Scientist: The target is the ribonuclease VapC from Brachybacterium nesterenkovii: MTAPTDLAVLDASIVIAAQNPAEPLHDRVLSLLDEAAGLPWILHPLTHTELLVLPARAGGADAVARYQGLLTELGIEAAEPDGPADLHRREARVELAELRARTGLKLPDAAVLHLAVGTGALLLTLDERLARAARDEGVEVLGF

The starting binder is a nanobody: EVQLVESGGGLVQAGGSLRLSCVASGITSDLLFMAWYRQPPGNERDWVATIQFEEIQYADSVKGRFTVSRDNAKNTLYLQMNSLEPEDTATYYCWDSLRRIWGQGTLVTVSS

Where does it sit, numbering each chain sequentially rather than by an antibody scheme?

Colleague: On a mostly helical surface. The binder's CDR1 loop meets target Arg66, Tyr67, Leu70 and Glu73, CDR2 reaches target Asn20, Leu54 and Pro55, and CDR3 lies against target residues including Ala18, Gln19, Leu30 and Asp34. All structures and binding changes here come from a model's predictions for each variant, not from measurement.

Scientist: What does the first trial, Leu98Ser in the binder's CDR3, do?

Colleague: It is predicted to be strongly deleterious. Leucine nestles among target Ala18, Gln19, Leu70 and Leu74. Serine hydrogen-bonds to Gln19 and still touches Leu70, but loses Ala18 and Leu74. The new bond probably cannot repay the lost nonpolar packing.

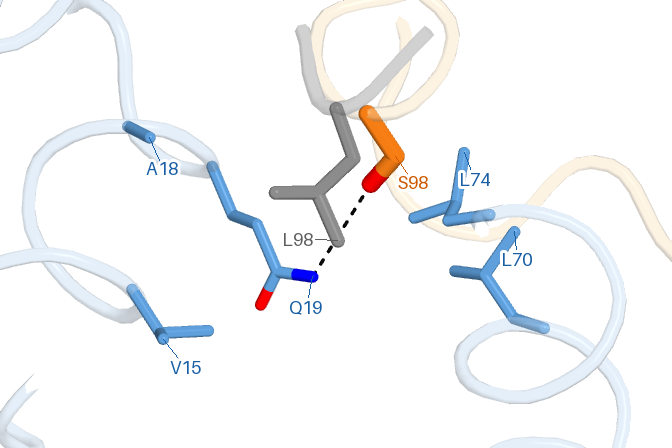
Leu98Ser, with the old side chain gray, the new one orange, and target Val15, Ala18, Gln19, Leu70 and Leu74 blue. Only one of the repeated predictions is pictured each time, with dashes for its possible hydrogen bonds; the description keeps to bonds found in a majority of the models.

Scientist: What about Phe53His in CDR2?

Colleague: That substitution is also predicted to be strongly deleterious. Phenylalanine rests against target Leu54, Pro55 and Tyr67. A smaller, more polar ring may suit this hydrophobic patch poorly, though the variant cannot be placed reliably enough to read its contacts.

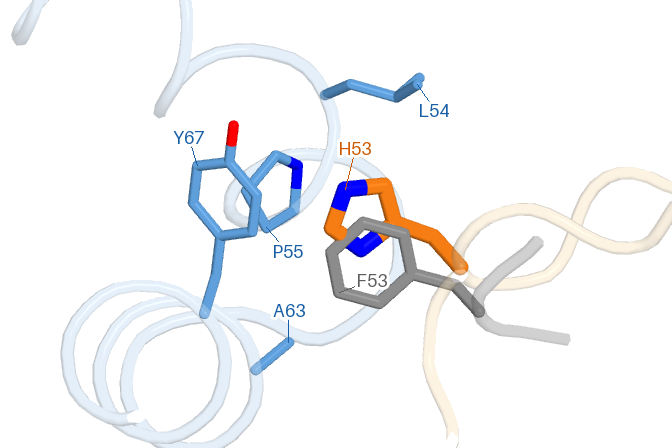
Phe53His beside target Leu54, Pro55, Ala63 and Tyr67.

Scientist: And Leu32Tyr in CDR1?

Colleague: The predicted effect is strongly deleterious. Leucine fits against target Arg66, Tyr67 and Leu70, whereas with tyrosine the binder's position is uncertain. Perhaps the larger ring crowds the helix.

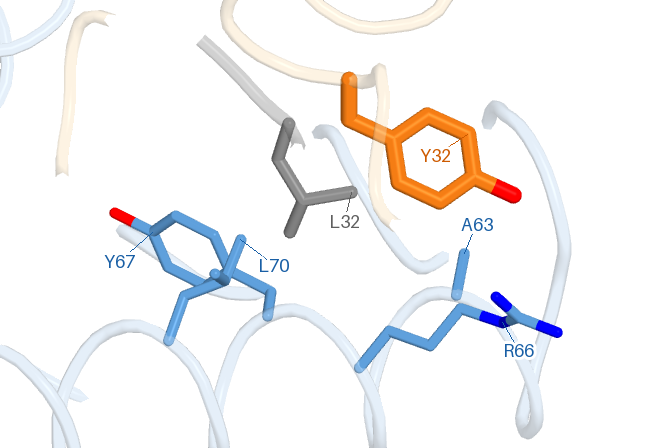
Leu32Tyr with target Ala63, Arg66, Tyr67 and Leu70.

Scientist: How does Phe33Leu, next along that loop, fare?

Colleague: It is predicted to be neutral, so the starting design remains the current lead. Leucine keeps phenylalanine's contacts with target Gln19 and Tyr67 but misses Leu70, and CDR1 loses some hydrogen bonds to target Glu73. New packing elsewhere, against target Pro21, Ala22 and Ala58, may compensate.

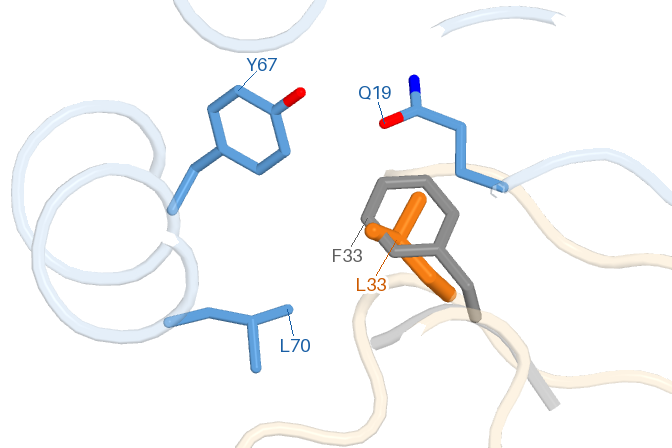
Phe33Leu near target Gln19, Tyr67 and Leu70.

Scientist: What happens with Gln52Met in CDR2?

Colleague: This is predicted to be beneficial, and the variant becomes the current lead. Both side chains lie against target Asn20, and binder Leu32 loses touch with target Arg66, so the contacts do not explain the gain. Possibly methionine is easier to bury than a polar amide.

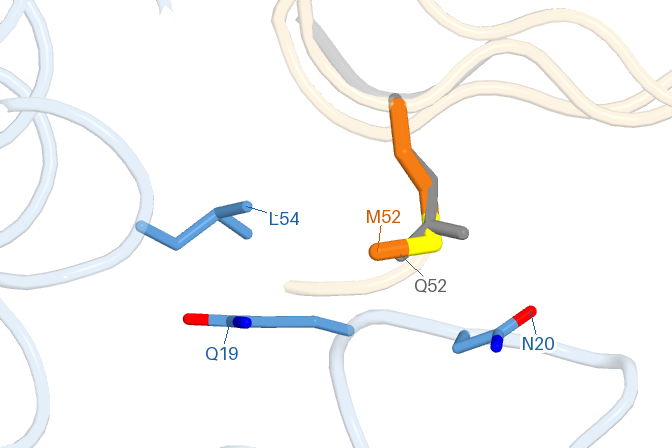
Gln52Met alongside target Gln19, Asn20 and Leu54.

Scientist: With Met52 carried forward, what does Phe53Tyr do?

Colleague: It is predicted to be strongly deleterious. In the current lead, phenylalanine touches target Leu54, Pro55, Ala58 and Tyr67, and tyrosine keeps all but Tyr67. Together with the histidine trial, this suggests that the patch disfavors polar groups on the ring.

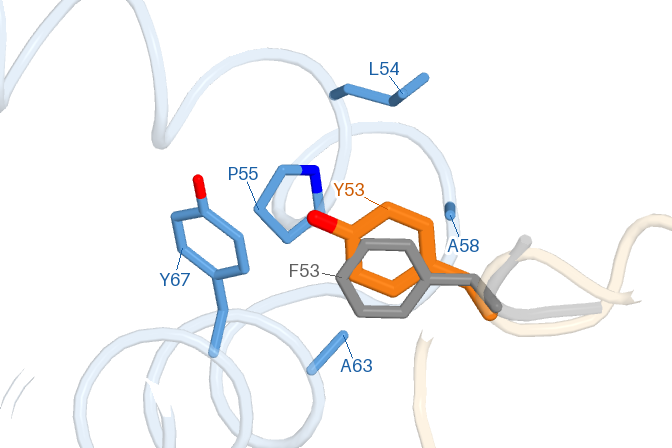
Phe53Tyr among target Leu54, Pro55, Ala58, Ala63 and Tyr67.

Scientist: How about Ser29Thr in CDR1?

Colleague: The model predicts a deleterious effect. Serine touches target Leu70 and makes backbone and side-chain hydrogen bonds with target Glu73. Threonine touches target Gly69 instead and keeps a bond to Glu73, but both it and binder Thr28 lose their backbone bonds there. The extra methyl group may nudge the loop out of position.

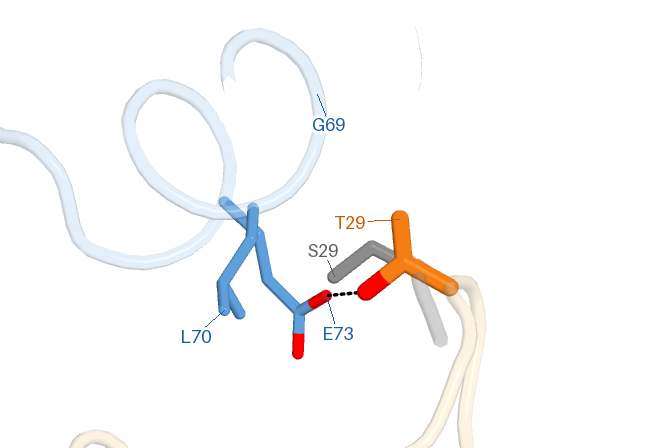
Ser29Thr with target Gly69, Leu70 and Glu73.

Scientist: And the neighboring substitution, Asp30Gly?

Colleague: That is predicted to be deleterious too. Aspartate lies against target Arg66 and forms a salt bridge with it, while glycine makes no lasting target contact. Binder Thr28 and Ser29 also lose hydrogen bonds to target Glu73, so the cost may combine a missing charge pair with a looser loop.

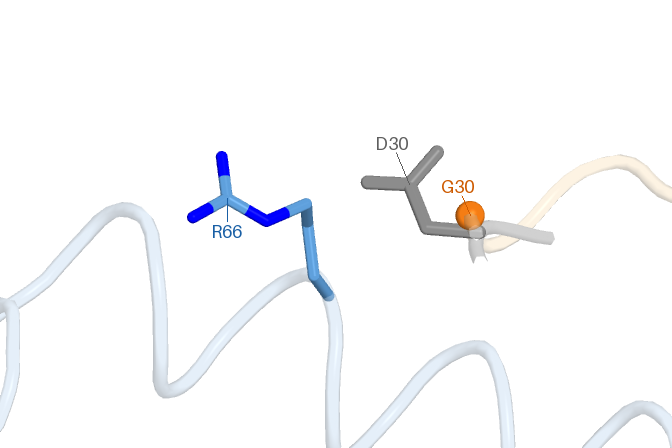
Asp30Gly beside target Arg66.

Scientist: What does Phe33His give?

Colleague: A strongly deleterious prediction. Phenylalanine contacts target Gln19, Tyr67 and Leu70, but the histidine variant has no dependable placement. Since leucine is tolerated here, hydrophobic character probably matters more than having a ring.

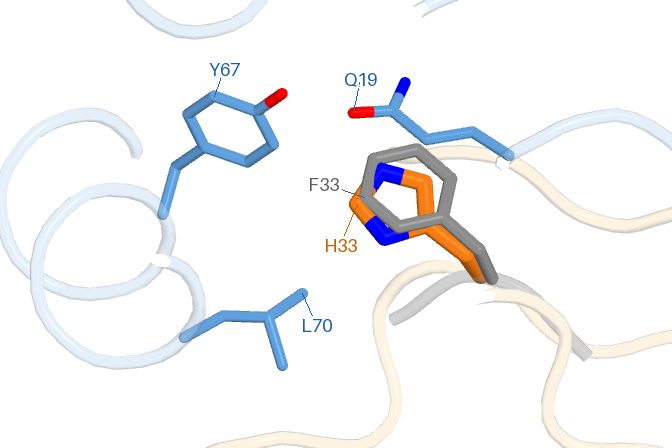
Phe33His near target Gln19, Tyr67 and Leu70.

Scientist: What about Thr28Asn, earlier in CDR1?

Colleague: It is predicted to be strongly deleterious. Threonine makes backbone and side-chain hydrogen bonds with target Glu73, which asparagine only grazes. Binder Ser29 also loses its backbone bond to Glu73 and its contact with target Leu70. New contacts elsewhere with target Asn20, Pro21 and Ala22 apparently do not compensate. Both side chains can hydrogen-bond, so geometry is the likely difference.

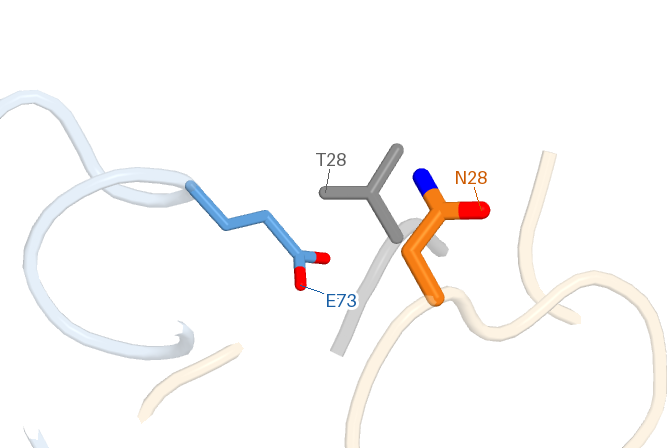
Thr28Asn next to target Glu73.

Scientist: And Ser29Arg?

Colleague: This substitution is predicted to be strongly deleterious. Serine sits against target Leu70 and bonds to Glu73, while the arginine variant's docking is unresolved. Arginine could in principle pair with glutamate, but this trial and the threonine one suggest little room for anything larger than serine.

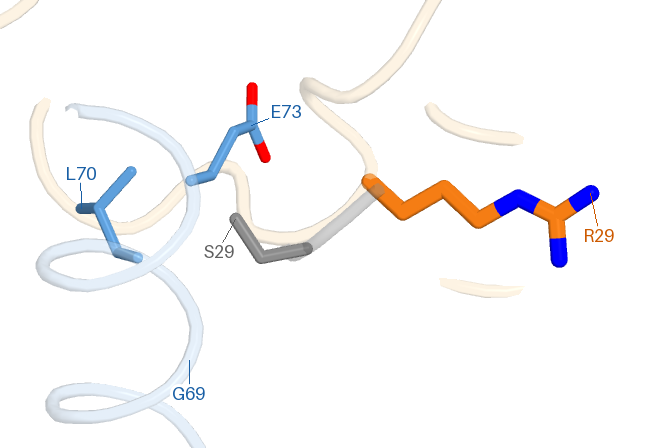
Ser29Arg laid onto the earlier design's pose, with target Gly69, Leu70 and Glu73.

Scientist: Back in CDR3, how does Leu98Met fare?

Colleague: It is predicted to be beneficial, and joins Met52 in the current lead. Methionine touches the same target residues as leucine: Ala18, Gln19, Leu70 and Leu74. Elsewhere, binder Phe53 gains contact with target Ala63, and binder Ser97 loses a hydrogen bond to target Gln19's backbone. The contacts leave the reason open, but a flexible nonpolar chain may fit this pocket better than branched leucine, while filling space that serine leaves empty.

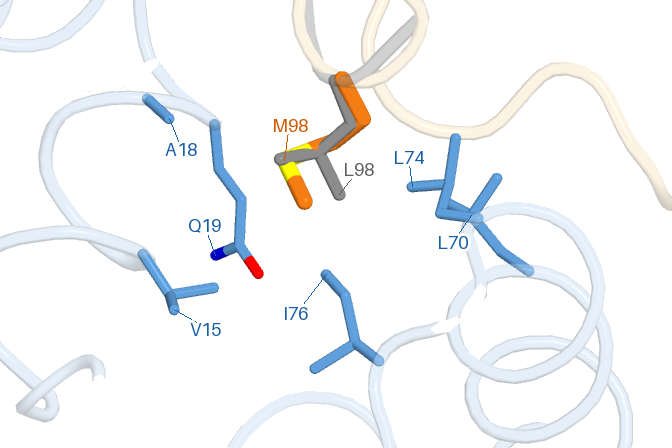
Leu98Met among target Val15, Ala18, Gln19, Leu70, Leu74 and Ile76.

Scientist: On that background, what does Phe33Tyr do?

Colleague: The predicted effect is deleterious. Phenylalanine now reaches target Leu54 as well as Gln19, Tyr67 and Leu70, and tyrosine loses Leu54. As with histidine, added polarity seems less acceptable than the smaller, nonpolar leucine.

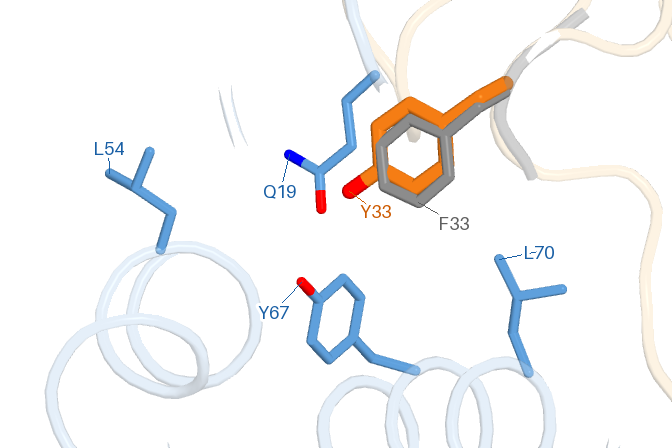
Phe33Tyr with target Gln19, Leu54, Tyr67 and Leu70.

Scientist: What about Ser29Thr with both methionines present?

Colleague: Here it is predicted to be strongly deleterious. Threonine retains serine's contact with target Gly69 and a hydrogen bond to Glu73, but loses Leu70. The backbone bonds from binder positions 28 and 29 to target Glu73 disappear again, supporting the idea that extra bulk displaces the loop.

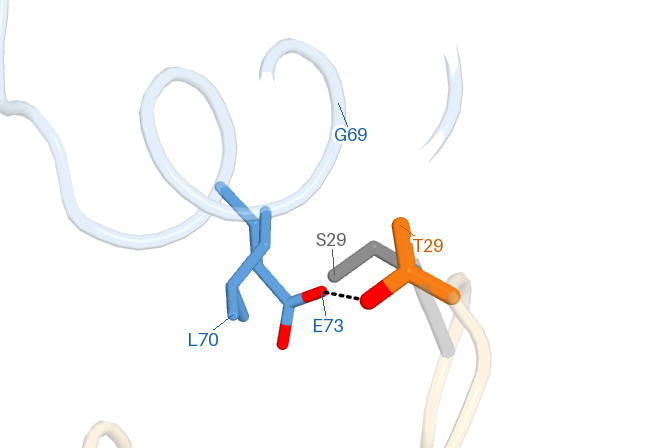
Ser29Thr beside target Gly69, Leu70 and Glu73.

Scientist: And Ile27Leu in CDR1?

Colleague: That is predicted to be deleterious. Isoleucine only brushes target Glu73, and leucine has no consistent target contact. Binder Thr28 loses its backbone bond to Glu73, however, so position 27 may act indirectly by shaping the loop.

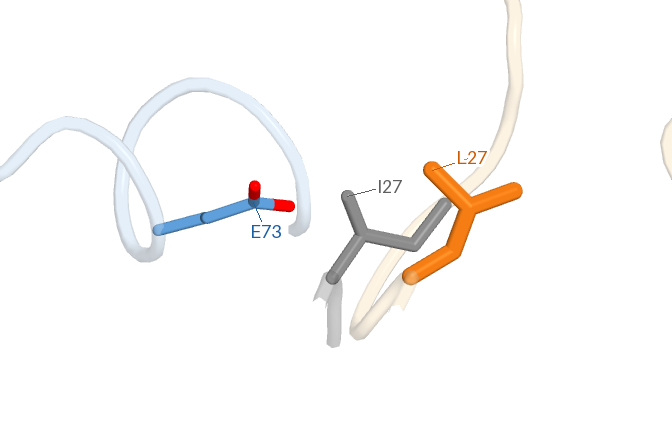
Ile27Leu near target Glu73.

Scientist: Which design comes out best overall?

Colleague: The one carrying Gln52Met and Leu98Met, a pair predicted to be strongly beneficial relative to the start, with a confidently modelled interface: EVQLVESGGGLVQAGGSLRLSCVASGITSDLLFMAWYRQPPGNERDWVATIMFEEIQYADSVKGRFTVSRDNAKNTLYLQMNSLEPEDTATYYCWDSMRRIWGQGTLVTVSS

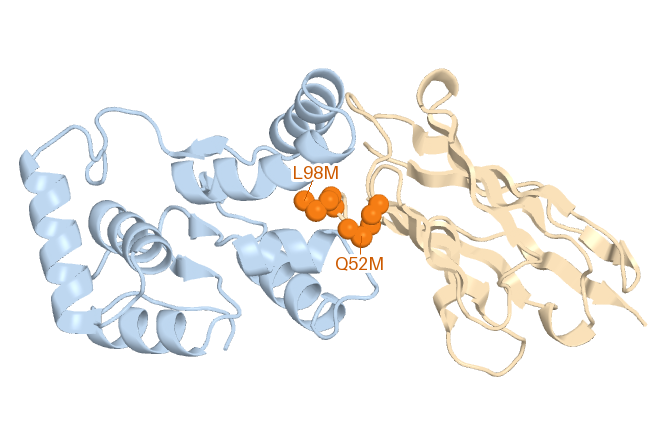
The whole final complex, with the target pale blue, the binder pale orange, and the Gln52Met and Leu98Met side chains as orange spheres.

Scientist: So what does this target want from a binder?

Colleague: The predictions favor nonpolar packing flanked by precisely placed polar contacts. On the binder, that means methionine at 98 for the pocket by target Leu70 and Leu74, methionine at 52 beside target Asn20, leucine at 32, and phenylalanines at 33 and 53 against target Tyr67. Leucine is tolerated at 33 in the starting design.

They also favor keeping binder Thr28 and Ser29 hydrogen-bonded to target Glu73, with binder Ile27 beside them, and binder Asp30 paired with target Arg66. Binder Arg99 and Arg100 form salt bridges with target Glu73 and Asp34 respectively, and binder Trp95 rests on target Leu30, though no trial tests these positions.

The predictions disfavor polar rings at binder positions 32, 33 and 53, a small polar residue at 98, extra bulk at 29 and glycine at 30. Even conservative substitutions at 27 to 29 are predicted to be costly, probably because they disturb the loop's fit against target Glu73.